Engineer: The target is DNA polymerase V from Gammaproteobacteria: MTLTQVLGRVRPSRIRVPFYACRVSAGFPSPADDFAEAALSLDELTEVRAPSTYLVRVGGDSMIERGIFNGDVLVVNRALDAVSGDVVIACIGGEFTVKEVSFRQGHPPMLVPANSKYQPIYLRDGEENDLFGVATYCLHKLRR

The starting minibinder is: SDRIEIFGGEAALILYYWLEFQSLVENGGDPRAIREVIREIEEEARTSRKHREDFRFVLRVMRRFLRGELGPREIRIVEEEFDRLLHRLANQ

The two are predicted to dock like this:
């Protein structure tokens, strides 16, 4: 996938940020109209207003190999069916956790940490567990 | 072990507005975009009967921030109050 992708005209929303698309060329750049500014709404991209959307603040380091760090905020959608490789929020014995889910035929679903310090957790029948939702975005603040 | 805090509904919306506001202010964002965040919260405060005072609190904090009325100590106090608000809303 290219680094720059023009998403087209986003339906106007309350908050917009500029999104620039340009072609990189080796020679003299094209006139200024080669740079198209498209307005993107982060609240539309994250669907923050949808009833199925939750924001989840993460504590801990079980997912650092997926780029999810302590203090990050995940955008979580409860209307999605999880597939193998998704980052999910799960409730295990009354406690929430963030893991990658793995489905294999003939086996219980497995919650896989993205950190070798931690062990996988199996979602066995007859145990109190539930998949809460699928994380679609990670909001990671870089500037401090 | 993980510590997971889950915010839905108005708590999610308030957290989202706060993150957007902080990003705009801290990164020298367009004043028009900052005003639009303020207007969105003003609309929520006007239309939300149940959470009107919660949105009004958020507005007071944002306005004080923009006026330069919050030093580092005051910012920590405000962040703690904001966190308590989010958790109260999440427990409803």
């Amino acid at each position: 996938m290219t680094l720059t992708q023009v998403l087209g005209r986003v339906r106007p929303s309350r908050i917009r940020v500029p999104f620039y698309a340009c072609r990189v060329s080796a020679g003299f750049p094209s006139p200024a109209d080669d740079f198209a500014e498209a307005a993107l709404s982060l609240d539309e991209l994250t669907e923050v207003r949808a009833p199925s959307t939750y924001l989840v603040r993460v504590g801990g380091d079980s997912m650092i190999e997926r780029g999810i760090f302590n203090g990050d905020v995940l955008v979580v959608n409860r209307a999605l069916d999880a597939v193998s490789g998704d980052v999910v929020i799960a409730c295990i014995g009354g406690e929430f956790t963030v893991k990658e889910v793995s489905f294999r035929q003939g086996h219980p679903p497995m919650l896989v940490p993205a950190n070798s310090k931690y062990q996988p957790i199996y979602l066995r029948d007859g145990e109190e567990n539930d998949l809460f939702g699928v994380a679609t975005y990670c909001l990671h603040k870089l500037r401090r | 072990s993980d510590r997971i805090e889950i915010f839905g509904g108005e708590a999610a919306l308030i957290l989202y507005y706060w993150l957007e506001f902080q990003s705009l202010v801290e990164n020298g964002g367009d004043p028009r975009a900052i005003r639009e965040v303020i207007r969105e919260i003003e609309e929520e405060a006007r239309t939300s009967r149940k959470h009107r005072e919660d949105f009004r609190f958020v507005l007071r904090v944002m306005r004080r921030f923009l006026r330069g009325e919050l030093g580092p100590r005051e910012i920590r106090i405000v962040e703690e109050e904001f966190d308590r608000l989010l958790h109260r809303l999440a427990n409803q």

Analyst: All structures and effects on binding here are computed predictions, not measurements.

Engineer: The first round is L19S, in the binder's first helix, where the leucine rests against target V73. What happens?

Analyst: It is predicted to be very harmful. The binder can no longer be placed reliably, so its new contacts are unknown. Serine is probably too small and polar to cover that hydrophobic spot.

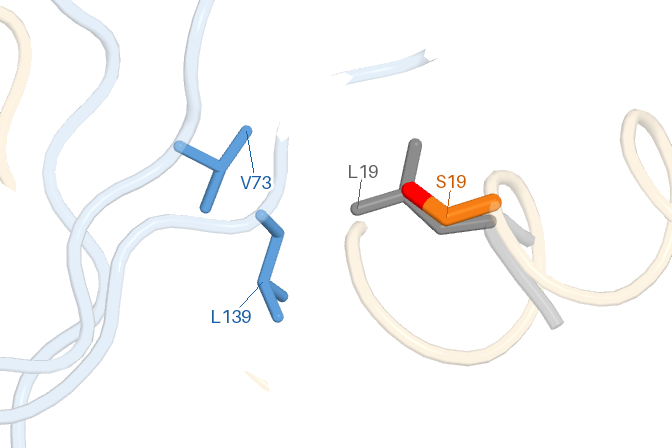
Binder L19S near target V73 and L139, with the old side chain gray, the new one orange and target residues blue. Dashes in these pictures mark polar contacts in a single prediction; only those that persist from model to model count as bonds in the text.

Engineer: What about D2Y? This binder loop aspartate hydrogen-bonds to target S62, T97 and the V98 backbone, and forms a salt bridge with K99.

Analyst: The mutation is predicted to be harmful. Tyrosine lies against target G59 and G60 instead, which seems a poor exchange for that polar network.

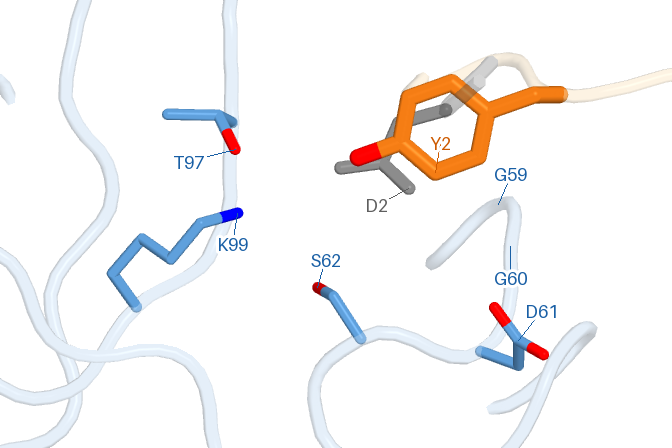
Binder D2Y, old binder overlaid on the new pose, with target G59, G60, S62, T97 and K99.

Engineer: And D2S, putting a small polar residue into the same network?

Analyst: Also predicted to be harmful. Serine finds no lasting partner, and binder R3 loses its backbone hydrogen bond to target G59. Both replacements suggest that the carboxylate anchors this end of the binder.

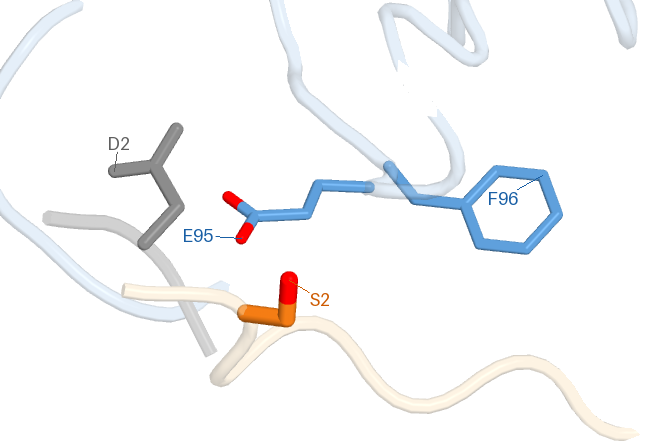
Binder D2S, old binder overlaid on the new pose, with target E95 and F96.

Engineer: Binder A12, in the first helix, touches target L55. How does A12V fare?

Analyst: It is predicted to be harmless, with no gain, so the start remains the running best. Valine also reaches target V48 and Y54, but losses elsewhere, including binder L13 against target R49, may cancel that.

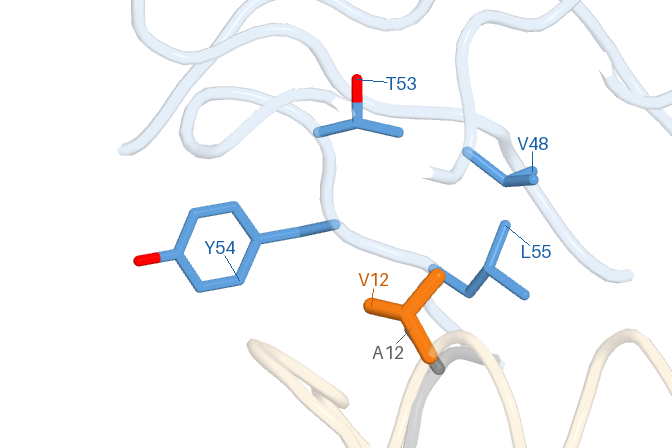
Binder A12V beside target V48, Y54 and L55.

Engineer: Next is Y16L. The binder's tyrosine sits against target L42, D43 and V48, hydrogen-bonding to the backbone of L42 and D43.

Analyst: That is predicted to be helpful, and it becomes the running best. Leucine keeps those neighbors without the hydrogen bonds, while binder E20 gains contact with target L42. In this pose, hydrophobic coverage apparently matters more than the hydroxyl.

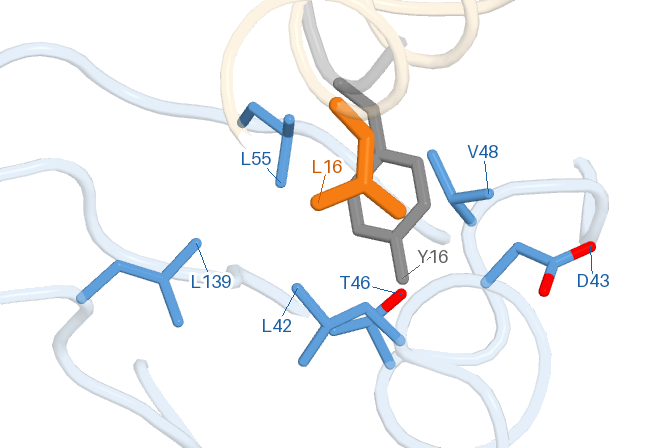
Binder Y16L among target L42, D43 and V48.

Engineer: In the binder's second helix, E44 forms a salt bridge with target R49. What does E44D do?

Analyst: The shorter acid is predicted to be helpful and is carried forward. The bridge survives, while binder F7 gains contact with target L55, and binder S23 with target I15. Aspartate may hold the charge with less flexibility, though other contacts are lost and the cause is uncertain.

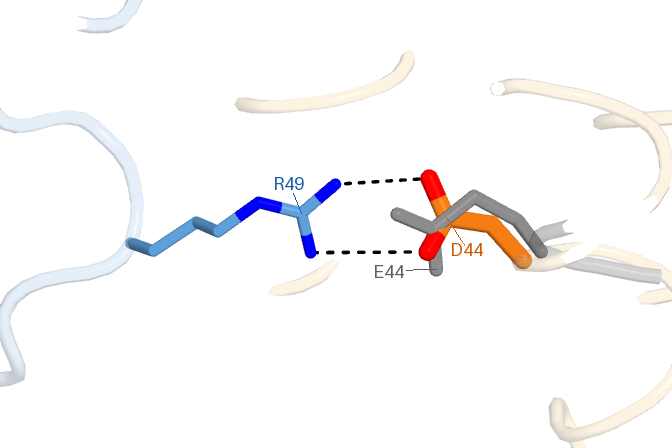
Binder E44D with target R49.

Engineer: Back to binder L19, against target V73. What about L19D?

Analyst: It is predicted to be harmful. Aspartate only grazes V73, and binder E20 loses a salt bridge to target R14. As with serine, a short polar group seems ill suited to this nonpolar surface.

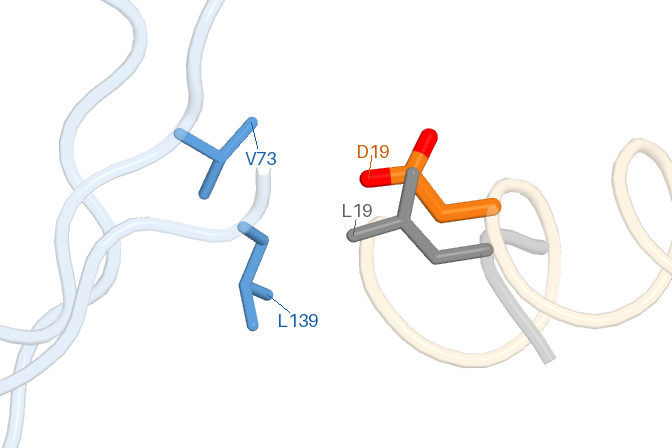
Binder L19D near target V73 and L139.

Engineer: Binder E20 touches target I15 and L42 and pairs with R14, but lies near the like-charged D43. How does E20I turn out?

Analyst: Neutral in the prediction, so glutamate stays. Isoleucine retains only target L42. Relief from repulsion may roughly balance the lost salt bridge and packing.

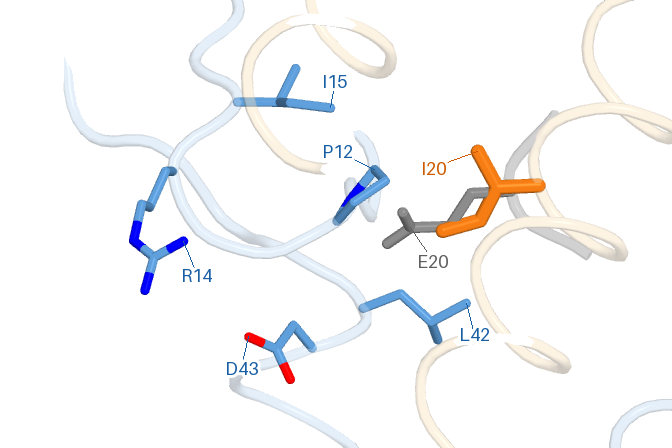
Binder E20I with target R14, I15, L42 and D43.

Engineer: L15I changes a leucine in the binder's first helix that contacts target L55 and V73. Does the isomer matter?

Analyst: Greatly: it is predicted to be very harmful. Isoleucine keeps L55, but both it and binder L19 lose target V73. Branching closer to the backbone probably spoils the fit, even though hydrophobicity is preserved.

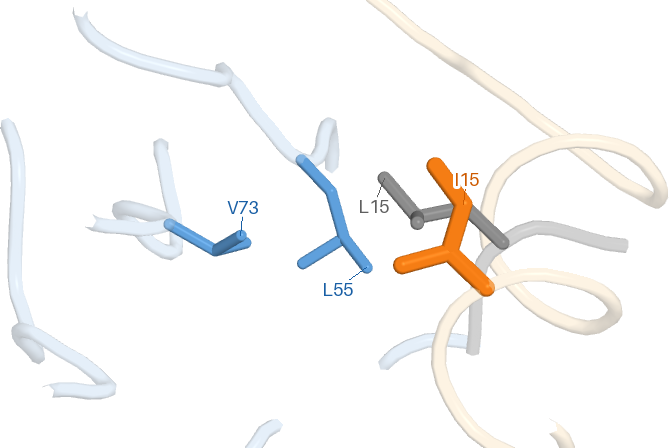
Binder L15I beside target L55 and V73.

Engineer: On the binder's strand, F7 leans on target L55 and shares a backbone hydrogen bond with it. What about F7W?

Analyst: Tryptophan is predicted to be harmful. The backbone bond remains, but the ring lies against target R57, and binder L15 and L19 both lose target V73. The added bulk may nudge the helix off that patch.

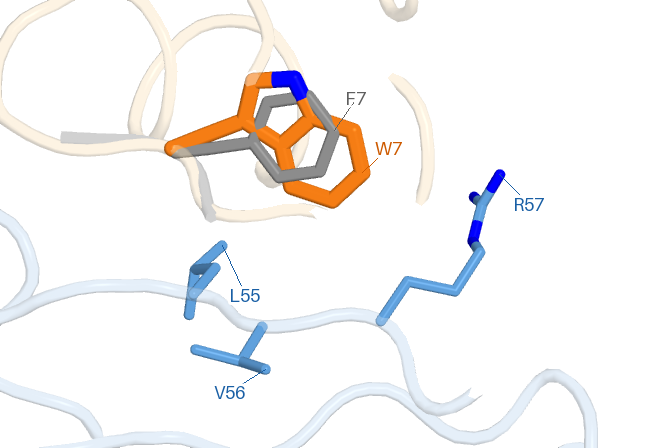
Binder F7W along target L55, V56 and R57.

Engineer: D30E lengthens a binder loop residue with no consistent target contact. Any effect?

Analyst: It is predicted to be harmless, and is not kept. Glutamate finds no partner either, and the contacts gained and lost elsewhere seem to even out.

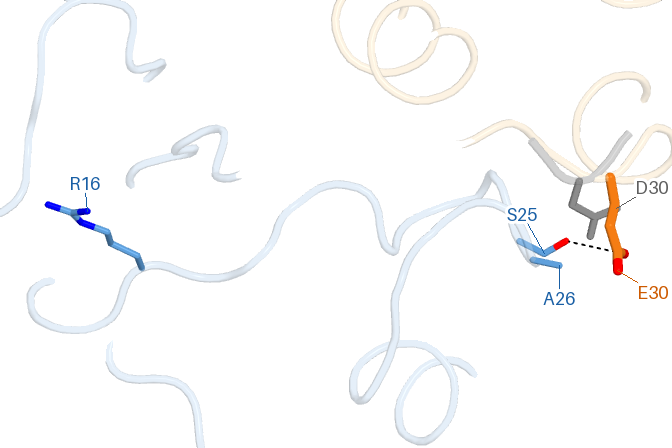
Binder D30E with target R16, S25 and A26.

Engineer: L16Y restores the binder's tyrosine, replacing the leucine that touches target L42, D43 and V48. What happens now?

Analyst: The reversal is predicted to be helpful and becomes the running best. Tyrosine now meets target L40, L45 and V48, and binder Y17 also reaches target L45. The binder carries D44 this time, and the ring has different neighbors than at the start, so the preference here probably depends on context.

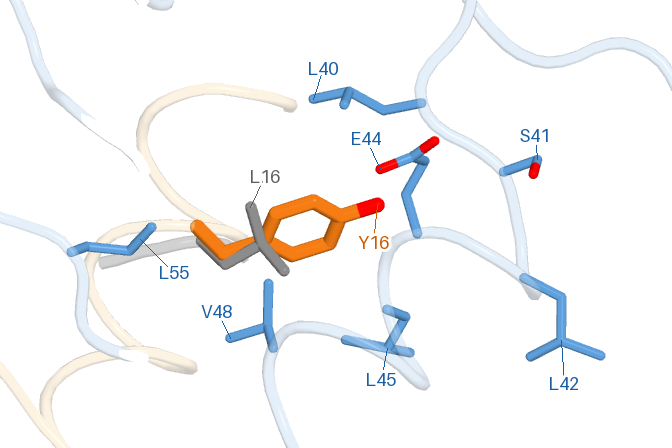
Binder L16Y among target L40, L42, L45 and V48.

Engineer: Binder L66, in the third helix, has no regular contact with the target. How does L66E do?

Analyst: This mutation is predicted to be harmful. Glutamate stays off the target too, yet binder Y16 loses target L40 and V48. The charge might disturb the binder's own helix packing, but direct contacts don't explain it.

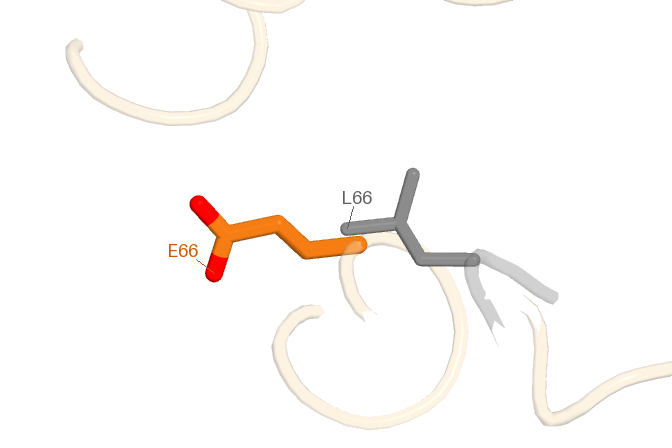
Binder L66E, with no target residue close enough to draw.

Engineer: The binder's strand sets I6 among target Y54, V56, F96 and F132. What does I6F bring?

Analyst: A change predicted to be severely harmful. Phenylalanine keeps the aromatic neighbors but loses V56, and binder D2 no longer nestles against target T97. The pocket probably cannot seat a broad, rigid ring as it does isoleucine.

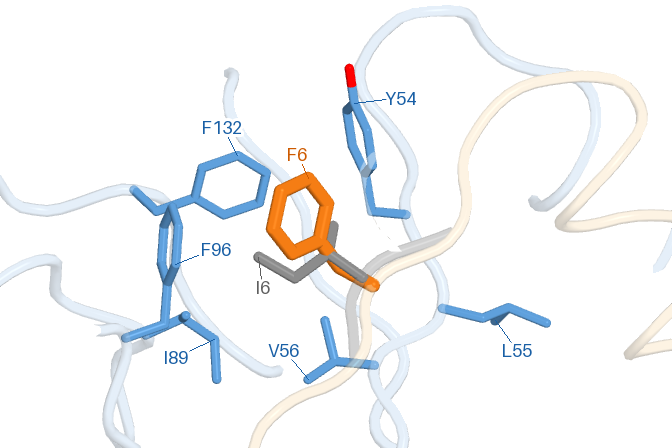
Binder I6F among target Y54, V56, F96 and F132.

Engineer: Binder S23, in the first helix, currently touches target F19. What about S23R?

Analyst: Arginine is predicted to be helpful and joins the running best. The pose shifts, and it hydrogen-bonds to the backbone of target E37, A38 and A39. Binder Y16 gains a hydrogen bond to target E44, and binder Y16 and L19 both reach target L139. These gains likely outweigh having target R14's positive charge nearby.

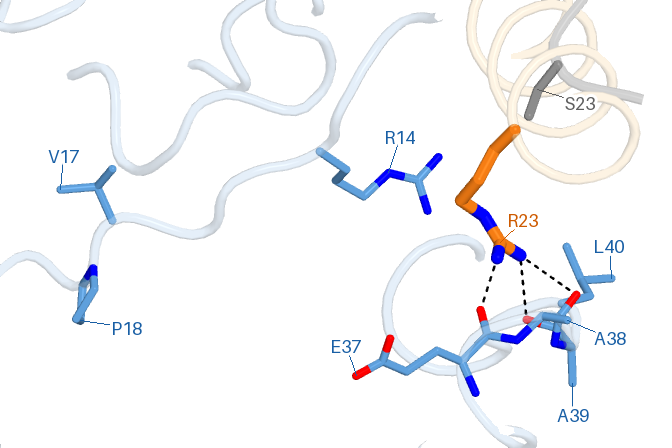
Binder S23R with target R14, E37, A38 and A39.

Engineer: In the binder's fourth helix, E79 has no stable target partner. And with E79I?

Analyst: The prediction is essentially unchanged, so the running best stands. Isoleucine reaches target L7, but binder I4 loses target V58 and binder L19 loses target H140, perhaps offsetting the gain.

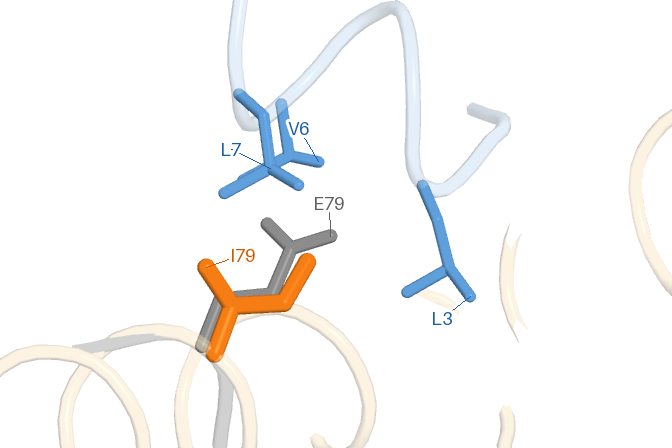
Binder E79I near target L3, V6 and L7.

Engineer: R23M replaces the binder arginine that bonds to the backbone of target E37 through A39 and sits near R14. How does that round go?

Analyst: Methionine is predicted to be harmful. It settles against target L42 as the pose shifts, and binder Y16 loses its bond to target E44. Methionine offers length without side-chain hydrogen-bond donors, suggesting that arginine's donors are what count.

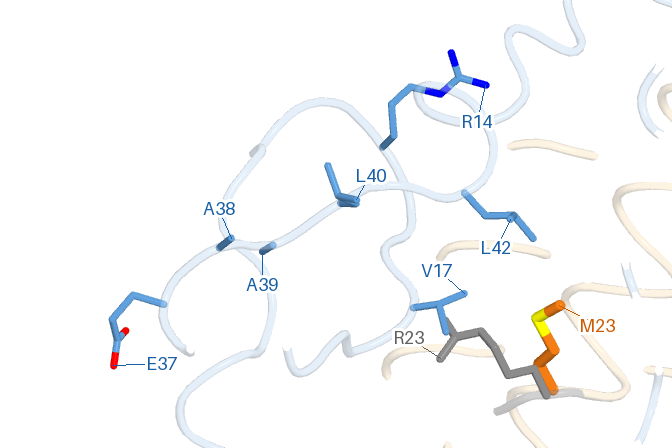
Binder R23M with target R14, E37, A38, A39 and L42.

Engineer: Binder I75, in the fourth helix, touches target L7. What does I75V change?

Analyst: Trimming it is predicted to be harmless, though isoleucine stays. Valine gives up the contact, which implies that it contributes little.

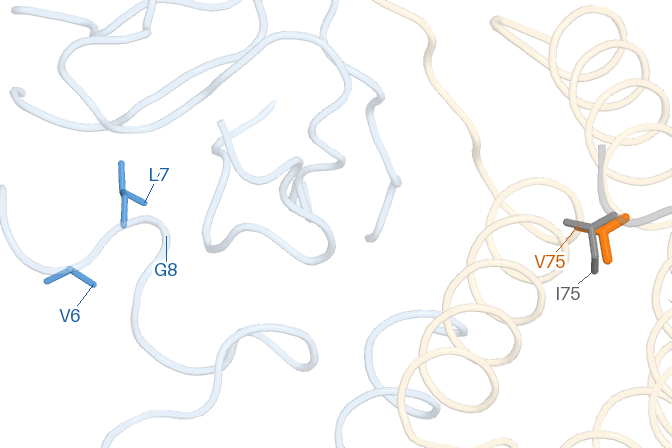
Binder I75V near target V6, L7 and G8.

Engineer: R56E reverses a charge in the binder's third helix, at a position without sustained target contact. The result?

Analyst: It is predicted to be neutral and is not adopted. Glutamate also stays clear of the target, presumably why either charge serves.

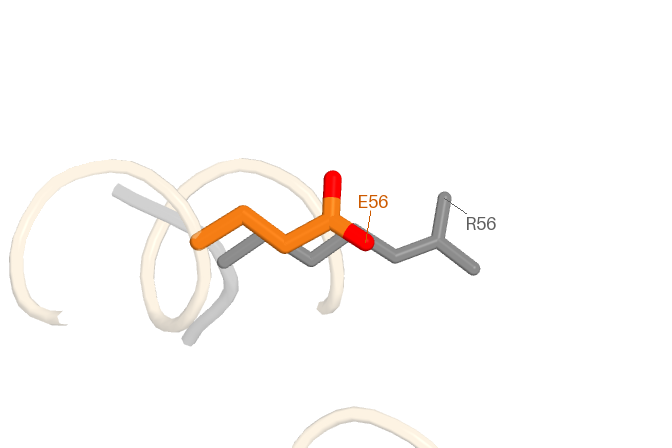
Binder R56E, with no target residue within drawing range.

Engineer: Which design comes out best overall?

Analyst: The one carrying E44D and S23R, with tyrosine back at position 16. It is predicted to bind far better than the start: SDRIEIFGGEAALILYYWLEFQRLVENGGDPRAIREVIREIEEDARTSRKHREDFRFVLRVMRRFLRGELGPREIRIVEEEFDRLLHRLANQ

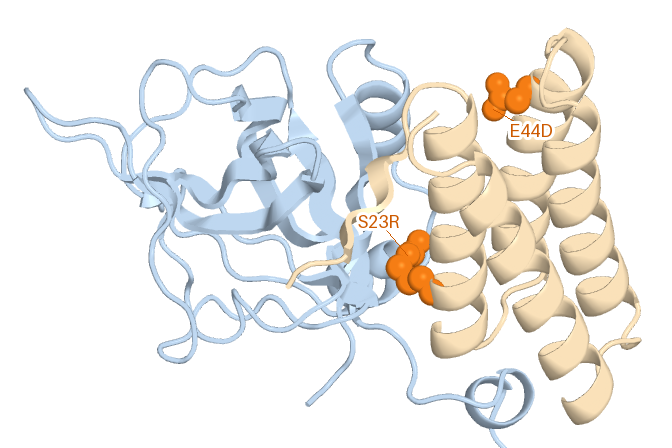
The final complex, target pale blue and binder pale orange, with the changed side chains R23 and D44 as orange spheres.

Engineer: So what does this target want from a binder?

Analyst: The predictions favor a binder strand whose R3, E5 and F7 pair with the backbone of target G59, R57 and L55. Alongside it, they favor aspartate at binder position 2 for target S62, T97 and K99, and isoleucines at binder positions 4 and 6 for the hydrophobic surface around target F96.

On the binder's first helix, they favor leucines at 15 and 19 over target V73, a large hydrophobic residue at 16, with tyrosine preferred once D44 is present, and arginine at 23 to bond with the target backbone. A short acid at binder position 44 suits target R49.

They disfavor larger rings at binder positions 6 and 7, isoleucine at 15, small polar residues at 19, an acid at 66, and giving up the hydrogen bonds at 2 or 23. Extra hydrophobic contact with target L7 brings no predicted benefit.